# An antibody Fv against a nucleoside diphosphate kinase regulator

The target was the nucleoside diphosphate kinase regulator from Polyangia. Its binding site comprised a short loop between two helices, the acidic face of the second helix, and a neighbouring, largely nonpolar surface.

Target sequence: MSSPPIVVSVEDRDRLSRLIEQTATAIAESLEVELDRARVLPSHDVPPNVVVMNSDIEYEDTTTGQRRRVRLVYPSDANTTDGRISVLAPLGCALLGLQVGHEIDWRMPGGVRRLRVLGVTPPARKED

Starting design: VH: EVQLVQSGAEVKKPGSSVKVSCKASGYNVLGHAKNWVRQAPGQGLEWMGEILPLYDEPFYAQKFQGRVTITADKSTSTAYMELSSLRSEDTAVYYCARLAKKKKGRLYLDYWGQGTTVTVSS VL: DIQMTQSPSSLSASVGDRVTITCRISENIHYRYAWYQQKPGKAPKLLIYAADKLEDGVPSRFSGSGSGTDFTLTISSLQPEDFATYYCQHLHGYFWTFGQGTKLEIK

Folding the sequences together gives this model.
């Protein structure tokens, strides 16, 4: 019936909830629905192969075979030319909380996209 | 009180561009998305796109991708919709509207501008 | 894509009549239904949100019902000021879809 709940850290859930409260957009509301049903874990319990905020993701659009590398960021840090995508953009909203090997269908303007997560690099504990 | 005031009517030639403004007041302008909806004569409502002024993040309906540019000027609380490569079928009334959250997960267009008539003719 | 089919496309009725307008969406999605009224030369006005909740200032003769793929707008006792075009509206994912409209003419 419905997709399984995404996995998010307590820290990401809290910060994302504050962002959503200050934001009246259709994408923010879609994200809120996913967060309300998410499995929320302490940050140290989130598996390293799960897409979290500020992680680097390699994904494949399985319809086209194209592979991309992006970093999932909060909107204030977004820069699409640098591959930093906002969690409030369609792609960012779709990637949050997925695991390596997972595919997701996400309804977007222009049709349905099928994405597969190929790799996740968690955020560095200290800026390297 | 909430107000959305749009720029005046325009007459354009095919192939040109039009830029419609929407000045907002009376609410938290930066945190509410502005939506653009058009209505051709005798036709229904057609959603074009939205922008959240706080993050300057537009999002477009596929039909208009590549021809529409939606922007916001935070200092004047004004959003703009520019439609390029105009054709006669772009003749319509263009509305801006505020996205409001009534409850969690319940979003609606509760306040609308007065509309801007754009006529495209040779 | 998402299709909304609104019926009828036009309707003539007398003051005091009960009228019903129906909207069918091609996919089953909850909580994101609305009805708008538009009078000639004016912007649309929100009447009903969340399928069955009246917007402030809307007369109680208006009601909404339904869920899933089918929902209705009912005017229980039609008044002269209800002459307008009515649109259903749905938010699916991140984009808005409107029905094609029902023009209500009062005899």
């Amino acid at each position: 019936m419905s997709s399984p709940p995404i996995v998010v850290s307590v820290e990401d859930r809290d910060r994302l909830s504050r962002l959503i409260e200050q934001t009246a957009t259709a994408i923010a509301e879609s994200l809120e629905v996913e967060l309300d049903r998410a499995r929320v874990l302490p940050s140290h319990d989130v598996p390293p192969n799960v897409v979290v905020m500020n992680s680097d993701i390699e994904y494949e659009d399985t319809t086209t075979g194209q592979r991309r590398r992006v970093r999932l960021v909060y909107p204030s840090d977004a820069n699409t030319t640098d591959g930093r995508i906002s969690v409030l953009a369609p792609l960012g909203c779709a990637l949050l909380g997925l695991q390596v090997g997972h595919e997701i269908d996400w309804r977007m303007p222009g049709g349905v996209r099928r994405l597969r997560v190929l790799g996740v690099t968690p955020p560095a504990r200290k800026e390297d | 009180e909430v107000q959305l005031v749009q720029s005046g009517a325009e007459v354009k030639k095919p192939g040109s561009s039009v830029k419609v403004s929407c000045k907002a007041s009376g609410y938290n302008v930066l945190g509410h998305a502005k939506n653009w909806v058009r209505q051709a004569p005798g036709q229904g409502l057609e959603w074009m796109g939205e922008i959240l002024p706080l993050y300057d993040e537009p999002f477009y309906a596929q039909k208009f991708q590549g021809r529409v540019t939606i922007t916001a000027d935070k200092s004047t609380s004004t959003a703009y919709m520019e439609l390029s490569s105009l054709r006669s079928e772009d003749t319509a009334v263009y509305y801006c509207a505020r996205l409001a959250k009534k409850k969690k997960g319940r979003l609606y267009l509760d306040y609308w501008g007065q509309g801007t008539t754009v006529t495209v003719s040779s | 894509d998402i299709q909304m089919t609104q019926s009828p496309s036009s309707l003539s009725a007398s003051v005091g009549d009960r009228v019903t307008i129906t909207c069918r969406i091609s996919e089953n999605i909850h909580y994101r239904y609305a009805w708008y009224q538009q009078k000639p030369g004016k912007a649309p006005k929100l009447l009903i949100y969340a399928a069955d909740k009246l917007e402030d200032g809307v007369p109680s003769r208006f009601s909404g019902s339904g869920s899933g793929t089918d929902f209705t707008l009912t005017i229980s006792s039609l008044q002269p000021e209800d002459f307008a075009t009515y649109y259903c509206q749905h938010l699916h994912g991140y984009f808005w879809t409107f029905g094609q409209g029902t023009k209500l003419e009062i005899k």

Residues were numbered sequentially along each chain, not by an antibody scheme. The target's central loop ran from Thr23 to Thr25, its acidic helix carried Glu29 and Glu32, and its nonpolar surface included Pro75, Leu88 and Pro90. All structures and effects on binding were computed, not measured. Each round mutated the working design, the best so far, and was compared with it.

## The CDR3 loops and their neighbours

Round 1 combined heavy K101N and L107Y, which were expected to reduce affinity sharply. Heavy Lys101 had formed a salt bridge with target Glu32, and heavy Leu107 had rested against target Glu29. The variant could not be placed reliably on the target. Lost charge or added bulk may have been responsible, and the starting design was retained.

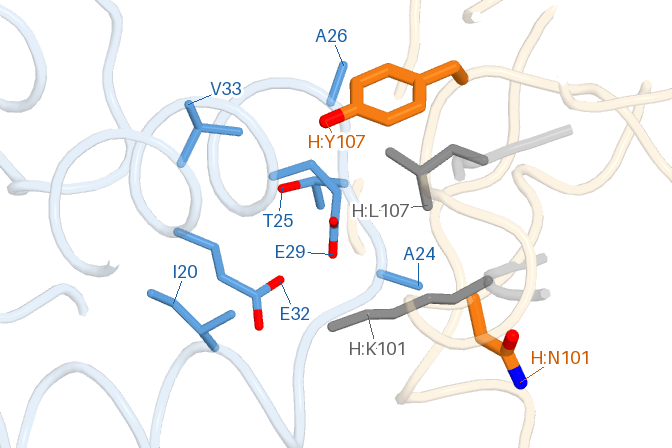
Heavy L107Y and K101N laid onto the earlier pose near target Ile20, Ala24, Glu29 and Glu32, with old side chains gray, new ones orange and target residues blue. Only one of the repeated predictions is pictured each time, with dashes for its possible hydrogen bonds; the description keeps to bonds found in a majority of the models.

In round 2, light Y94F was expected to hurt binding and was dropped. The tyrosine had packed against target Ala26, Ile27 and Pro90 and hydrogen-bonded to target Trp106. No dependable pose emerged, but because phenylalanine lacks only the hydroxyl, the result suggested a role for that group.

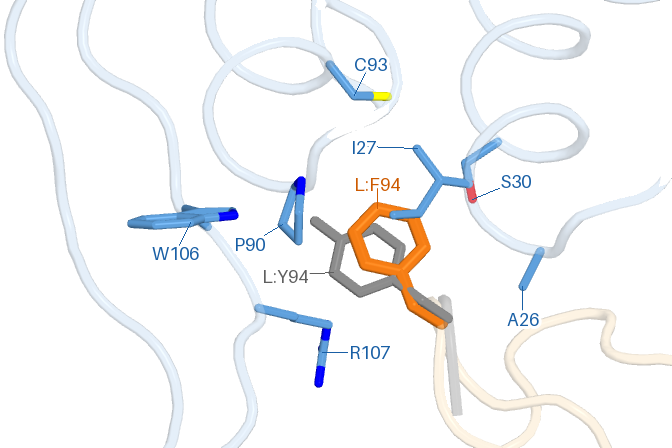
Light Y94F with target Ala26, Ile27, Pro90 and Trp106.

Heavy F59E and light L91F, in round 3, were expected to hurt binding greatly. Heavy Phe59 had covered target Pro90 and Pro109, while light Leu91 had met target Ala26. The rejected variant's geometry was uncertain. A carboxylate would probably suit the prolines poorly, although a ring crowding the alanine could also have contributed.

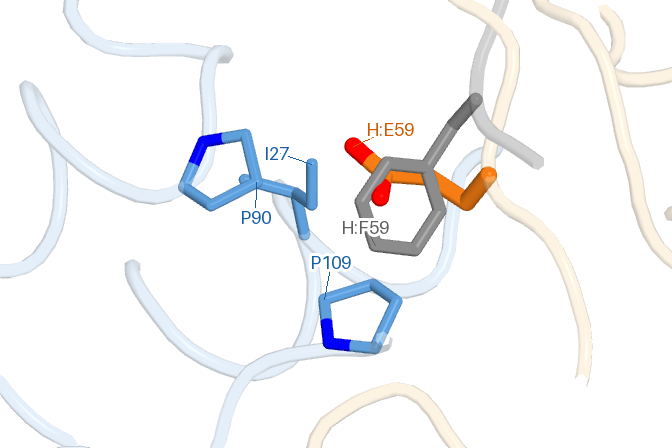
Heavy F59E with target Ile27, Pro90 and Pro109.

Round 4 paired heavy G105N with light L91Y and was expected to reduce affinity severely. The backbone of heavy Gly105 had hydrogen-bonded to target Glu29, and the new contacts could not be assigned. Asparagine may have restricted a loop shape open to glycine, or tyrosine may have been too large beside target Ala26. Neither was kept.

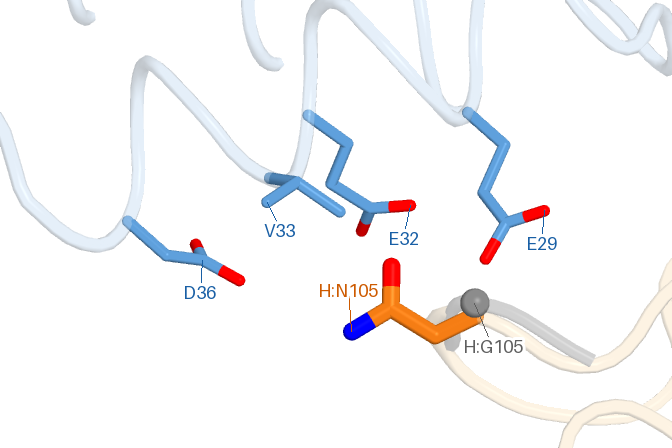
Heavy G105N with target Glu29, Glu32, Val33 and Asp36.

## Around the central loop

In round 5, heavy G31S and E57D were expected to leave affinity about unchanged, and the starting design stayed. Heavy Ser31 preserved the backbone hydrogen bond to target Ala24, which involved no side chain. The shorter heavy Asp57 lost the glutamate's hydrogen bond to target Ser86 and only grazed Ser86, Leu88 and Ala89. That bond was perhaps dispensable, unless the mutations offset each other.

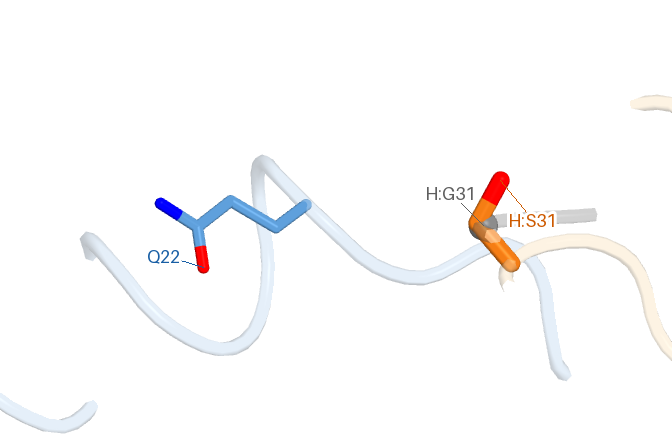
Heavy G31S beside target Gln22.

Light Y94H, in round 6, was expected to reduce affinity and was discarded. Histidine can form hydrogen bonds, but its smaller, more polar ring might neither reach target Trp106 nor cover target Ile27 and Pro90 as well. Although the pose was unresolved, both replacements at this position pointed to the value of tyrosine's ring and hydroxyl together.

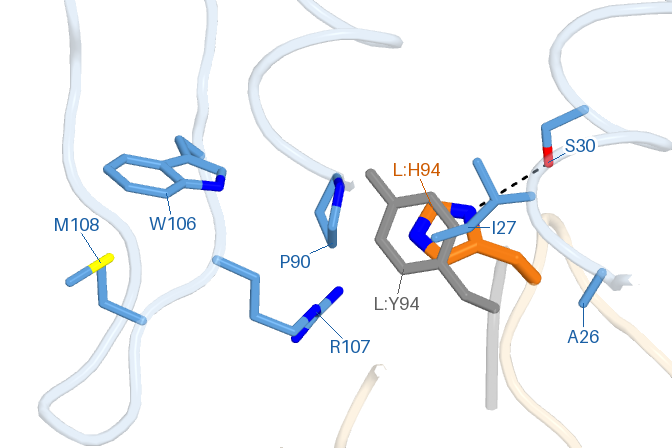
Light Y94H with target Ala26, Ile27, Pro90 and Trp106.

Round 7 introduced light F95P, which was expected to hurt binding. The phenylalanine had lain against target Met108 and Pro109, and the variant gave no trustworthy complex. Proline offers less surface and constrains the backbone, either of which could have unsettled CDR-L3. Phenylalanine was retained.

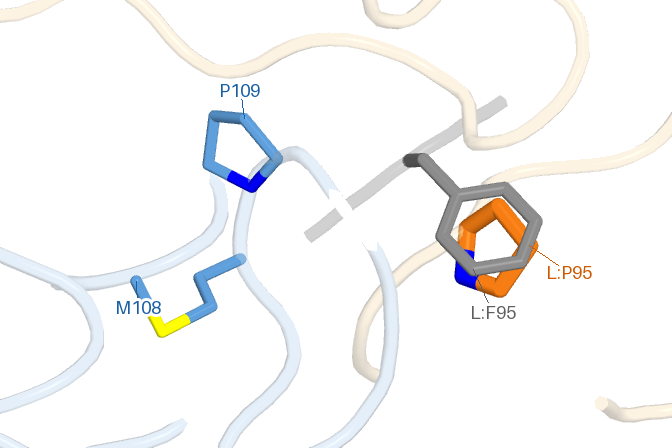
Light F95P with target Met108 and Pro109.

The mutation in round 8, light R32L, was expected to reduce affinity and was not adopted. The arginine had only brushed target Glu29, Ser30 and Val33, and the leucine's placement was uncertain, so direct contacts explained little. Positive charge near the acidic helix may have been useful even at a distance.

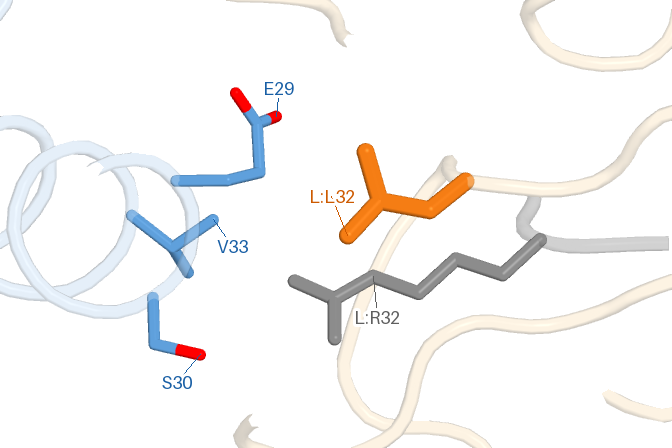
Light R32L with target Glu29, Ser30 and Val33.

Together, heavy L52Y and F59L were expected to hurt binding in round 9. Heavy Leu52 had packed against target Thr23 and Thr25, and heavy Phe59 against target Pro90 and Pro109. Without a reliable pose or separate variants, crowding at the loop could not be distinguished from poorer coverage of the prolines. Both mutations were dropped.

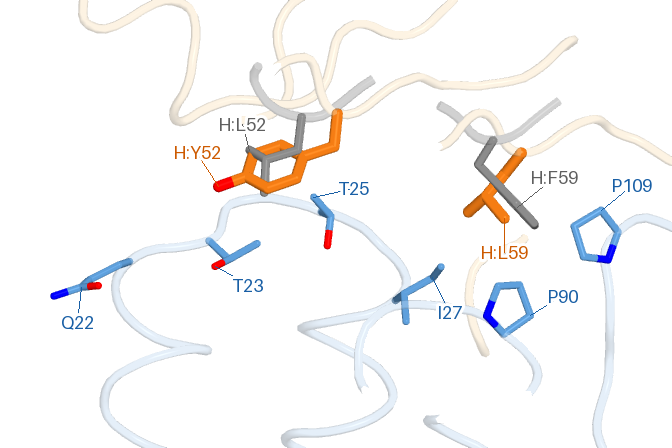
Heavy F59L and L52Y with target Thr23, Thr25, Pro90 and Pro109.

In round 10, heavy L99K was expected to reduce affinity markedly and was rejected. The leucine had sat against target Ala24 and Thr25 in the middle of the interface. The lysine's contacts were undetermined, but burying a charge against these uncharged residues would probably have been costly.

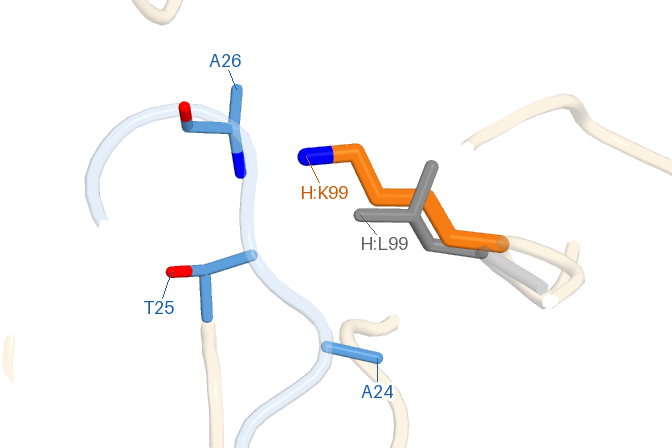
Heavy L99K laid onto the earlier pose, with target Ala24, Thr25 and Ala26.

Round 11 combined heavy G31T with light G93K; the pair was expected to enhance affinity and entered the working design. Heavy Thr31 kept the backbone bond to target Ala24, and light Lys93, like the glycine, only skimmed target Ala26 and Ser30. Heavy Phe59 exchanged target Pro109 for Ile27, heavy Gln62 lost its hydrogen bond to the backbone of target Gly110, and light Phe95 left target Met108. These shifts did not clearly explain the gain. Replacing glycines may have steadied the loops, but neither mutation could be credited alone.

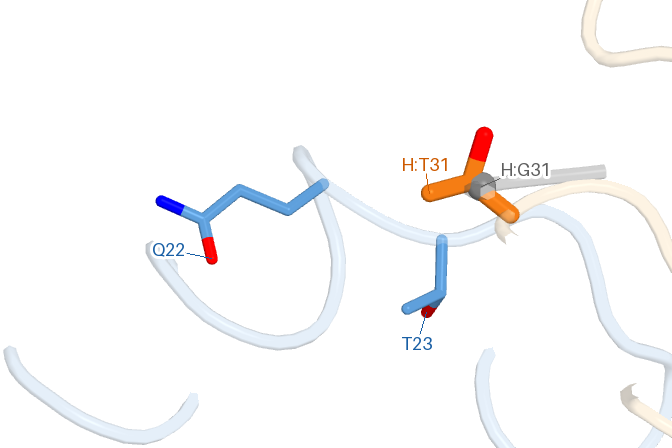
Heavy G31T with target Gln22 and Thr23.

Heavy E50K and L99W followed in round 12 and were expected to hurt binding severely. In the working design, heavy Glu50 accepted a hydrogen bond from the backbone of target Ala26, and heavy Leu99 packed against target Thr25. No convincing pose was found, and the pair was discarded. Lysine cannot accept that bond, and tryptophan may have overfilled the space.

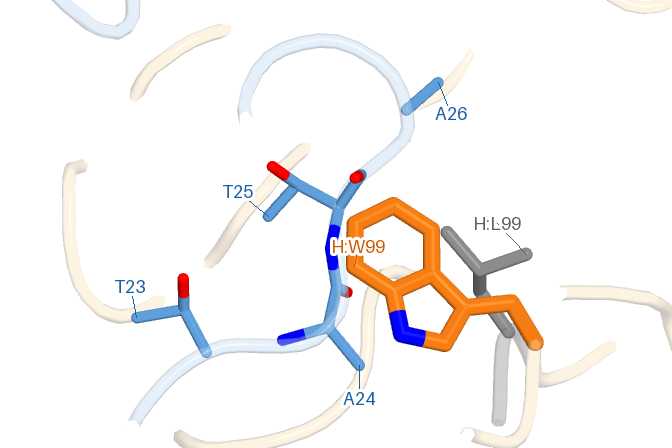
Heavy L99W laid onto the earlier pose, with target Thr23, Ala24, Thr25 and Ala26.

## CDR-H2 and the adjoining surface

Round 13 tested heavy L52G with heavy L107Y, a pair expected to reduce affinity greatly. Glycine removed the side chain that had met target Thr23 and Thr25, while tyrosine enlarged the one beside target Glu29. The binding mode was unclear, and neither was kept. L107Y had now appeared in two large predicted losses, but never alone.

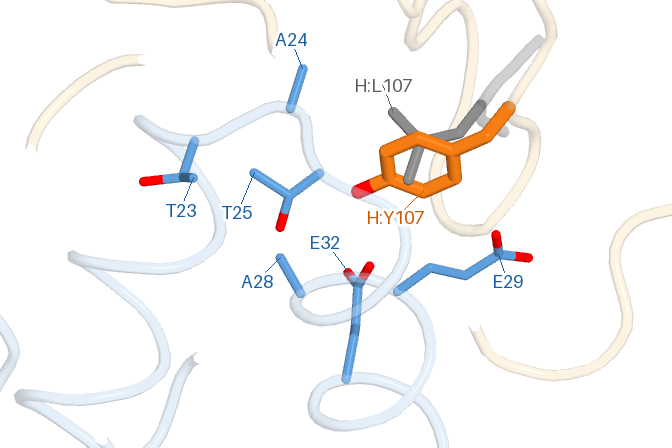
Heavy L107Y with target Ala24, Thr25, Glu29 and Glu32.

In round 14, heavy Y55V was expected to enhance affinity substantially and was carried forward. Valine packed against target Pro75 and Leu88, as tyrosine had. New packing appeared nearby: heavy Thr31 met target Thr23, heavy Leu54 met target Pro75, and heavy Glu57 met target Ala89. The compact side chain probably kept the nonpolar contact while letting its neighbours settle closer.

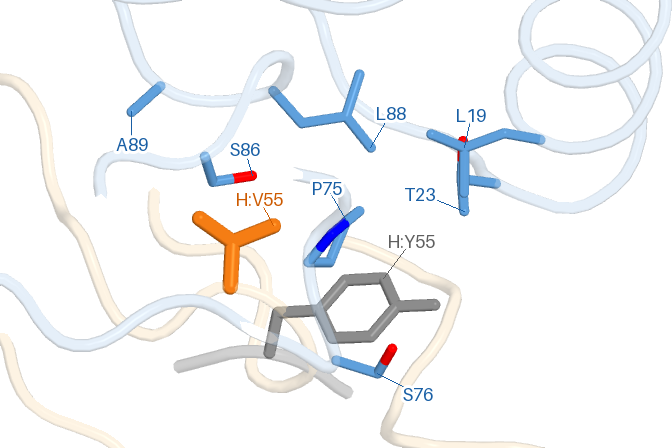
Heavy Y55V with target Thr23, Pro75, Leu88 and Ala89.

Heavy L52I was expected to hurt binding in round 15, so leucine stayed. Isoleucine retained the contact with target Thr25 but lost Thr23, and heavy Leu107 lost its packing against target Ala24. A new salt bridge between light Asp1 and target Arg107 apparently did not compensate. Because the two side chains are isomers, shape seemed to matter here beyond size and hydrophobicity.

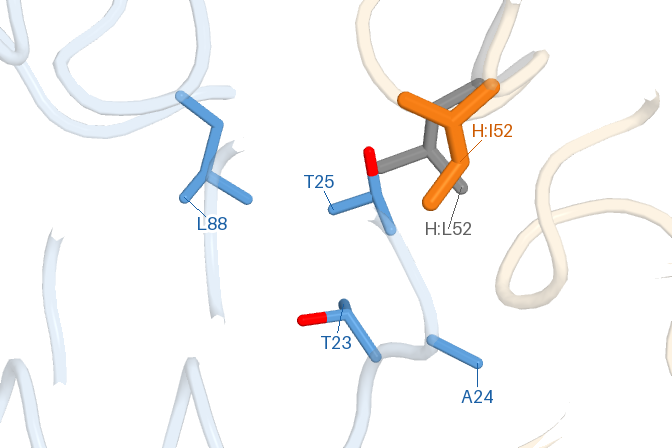
Heavy L52I with target Thr23, Ala24, Thr25 and Leu88.

## CDR-H3 at the helix end

Round 16 introduced heavy K101R, which was expected to help binding and joined the working design. By then the lysine had a hydrogen bond to the backbone of target Ile20, packing against target Ala24 and a salt bridge to target Glu32. Arginine instead bonded to the backbones of target Ile20 and Thr23 and packed against Ile20. Heavy Lys104 lost its packing against target Glu32 and its salt bridge to target Asp36, and heavy Leu52 left target Thr23. The guanidinium group's ability to span backbone carbonyls at a helix end may have outweighed these losses.

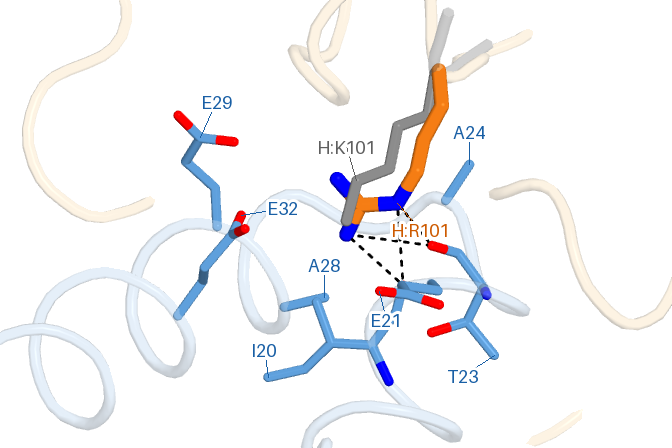
Heavy K101R with target Ile20, Thr23, Ala24 and Glu32.

In round 17, heavy R101N was expected to reduce affinity, and arginine was retained. Asparagine made only marginal contact with target Ile20, Thr23 and Ala24, although heavy Lys104 regained its packing against target Glu32. The neutral side chain was probably too short to reproduce the bonds to the target backbone.

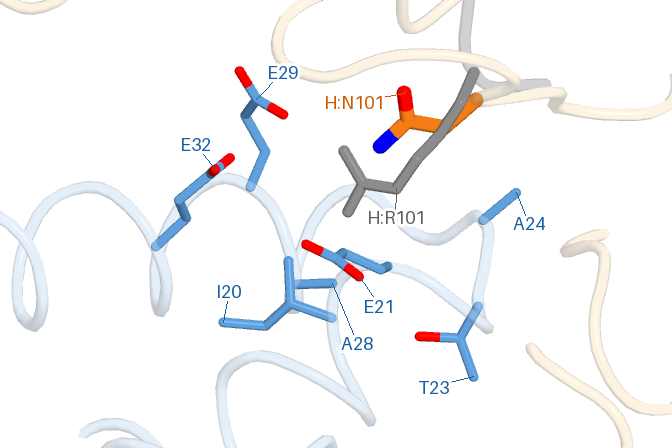
Heavy R101N with target Ile20, Thr23, Ala24 and Glu32.

## The interface as a whole

The best design came from round 16 and carried heavy G31T, Y55V and K101R with light G93K. Together these were expected to enhance affinity greatly over the start, and the interface was modelled with confidence.

Final design: VH: EVQLVQSGAEVKKPGSSVKVSCKASGYNVLTHAKNWVRQAPGQGLEWMGEILPLVDEPFYAQKFQGRVTITADKSTSTAYMELSSLRSEDTAVYYCARLARKKKGRLYLDYWGQGTTVTVSS VL: DIQMTQSPSSLSASVGDRVTITCRISENIHYRYAWYQQKPGKAPKLLIYAADKLEDGVPSRFSGSGSGTDFTLTISSLQPEDFATYYCQHLHKYFWTFGQGTKLEIK

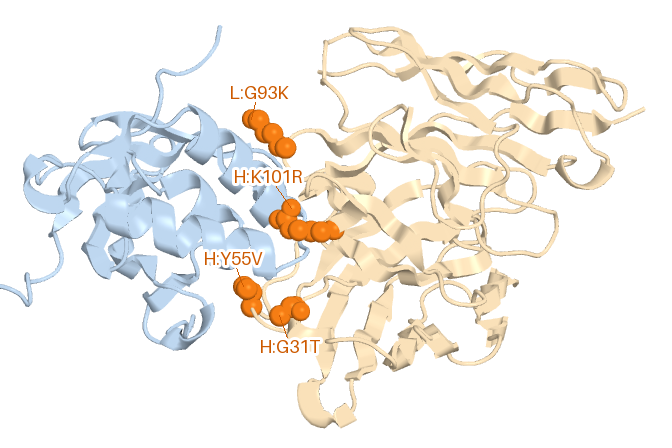
The final complex, with the target pale blue, the binder pale orange and side chains that differ from the start as orange spheres.

The predictions favored a close fit around the target's central loop. The backbones of heavy Thr31 and Ala33 bonded to target Ala24, heavy Glu50 bonded to target Thr25 and Ala26, and leucines at heavy 52, 99 and 107 and light 91 enclosed that stretch. Heavy position 101 was best served by arginine, a long hydrogen-bond donor that reached the target backbone.

On the nonpolar surface, the predictions preferred a compact valine at heavy 55, with aromatic rings retained at heavy Phe59, light Tyr94 and light Phe95. Beside the acidic helix they favored positive charge: light Arg32 and heavy Arg106 both formed salt bridges with target Glu29 in the final model.

Single mutations argued against lysine at heavy 99, isoleucine at heavy 52, asparagine at heavy 101, leucine at light 32, proline at light 95, and phenylalanine or histidine at light 94. Paired mutations warned, less specifically, against reversing the charge of heavy Glu50, replacing heavy Phe59 or Gly105, removing the side chain of heavy Leu52, and putting bulky aromatics in place of the leucines around the loop.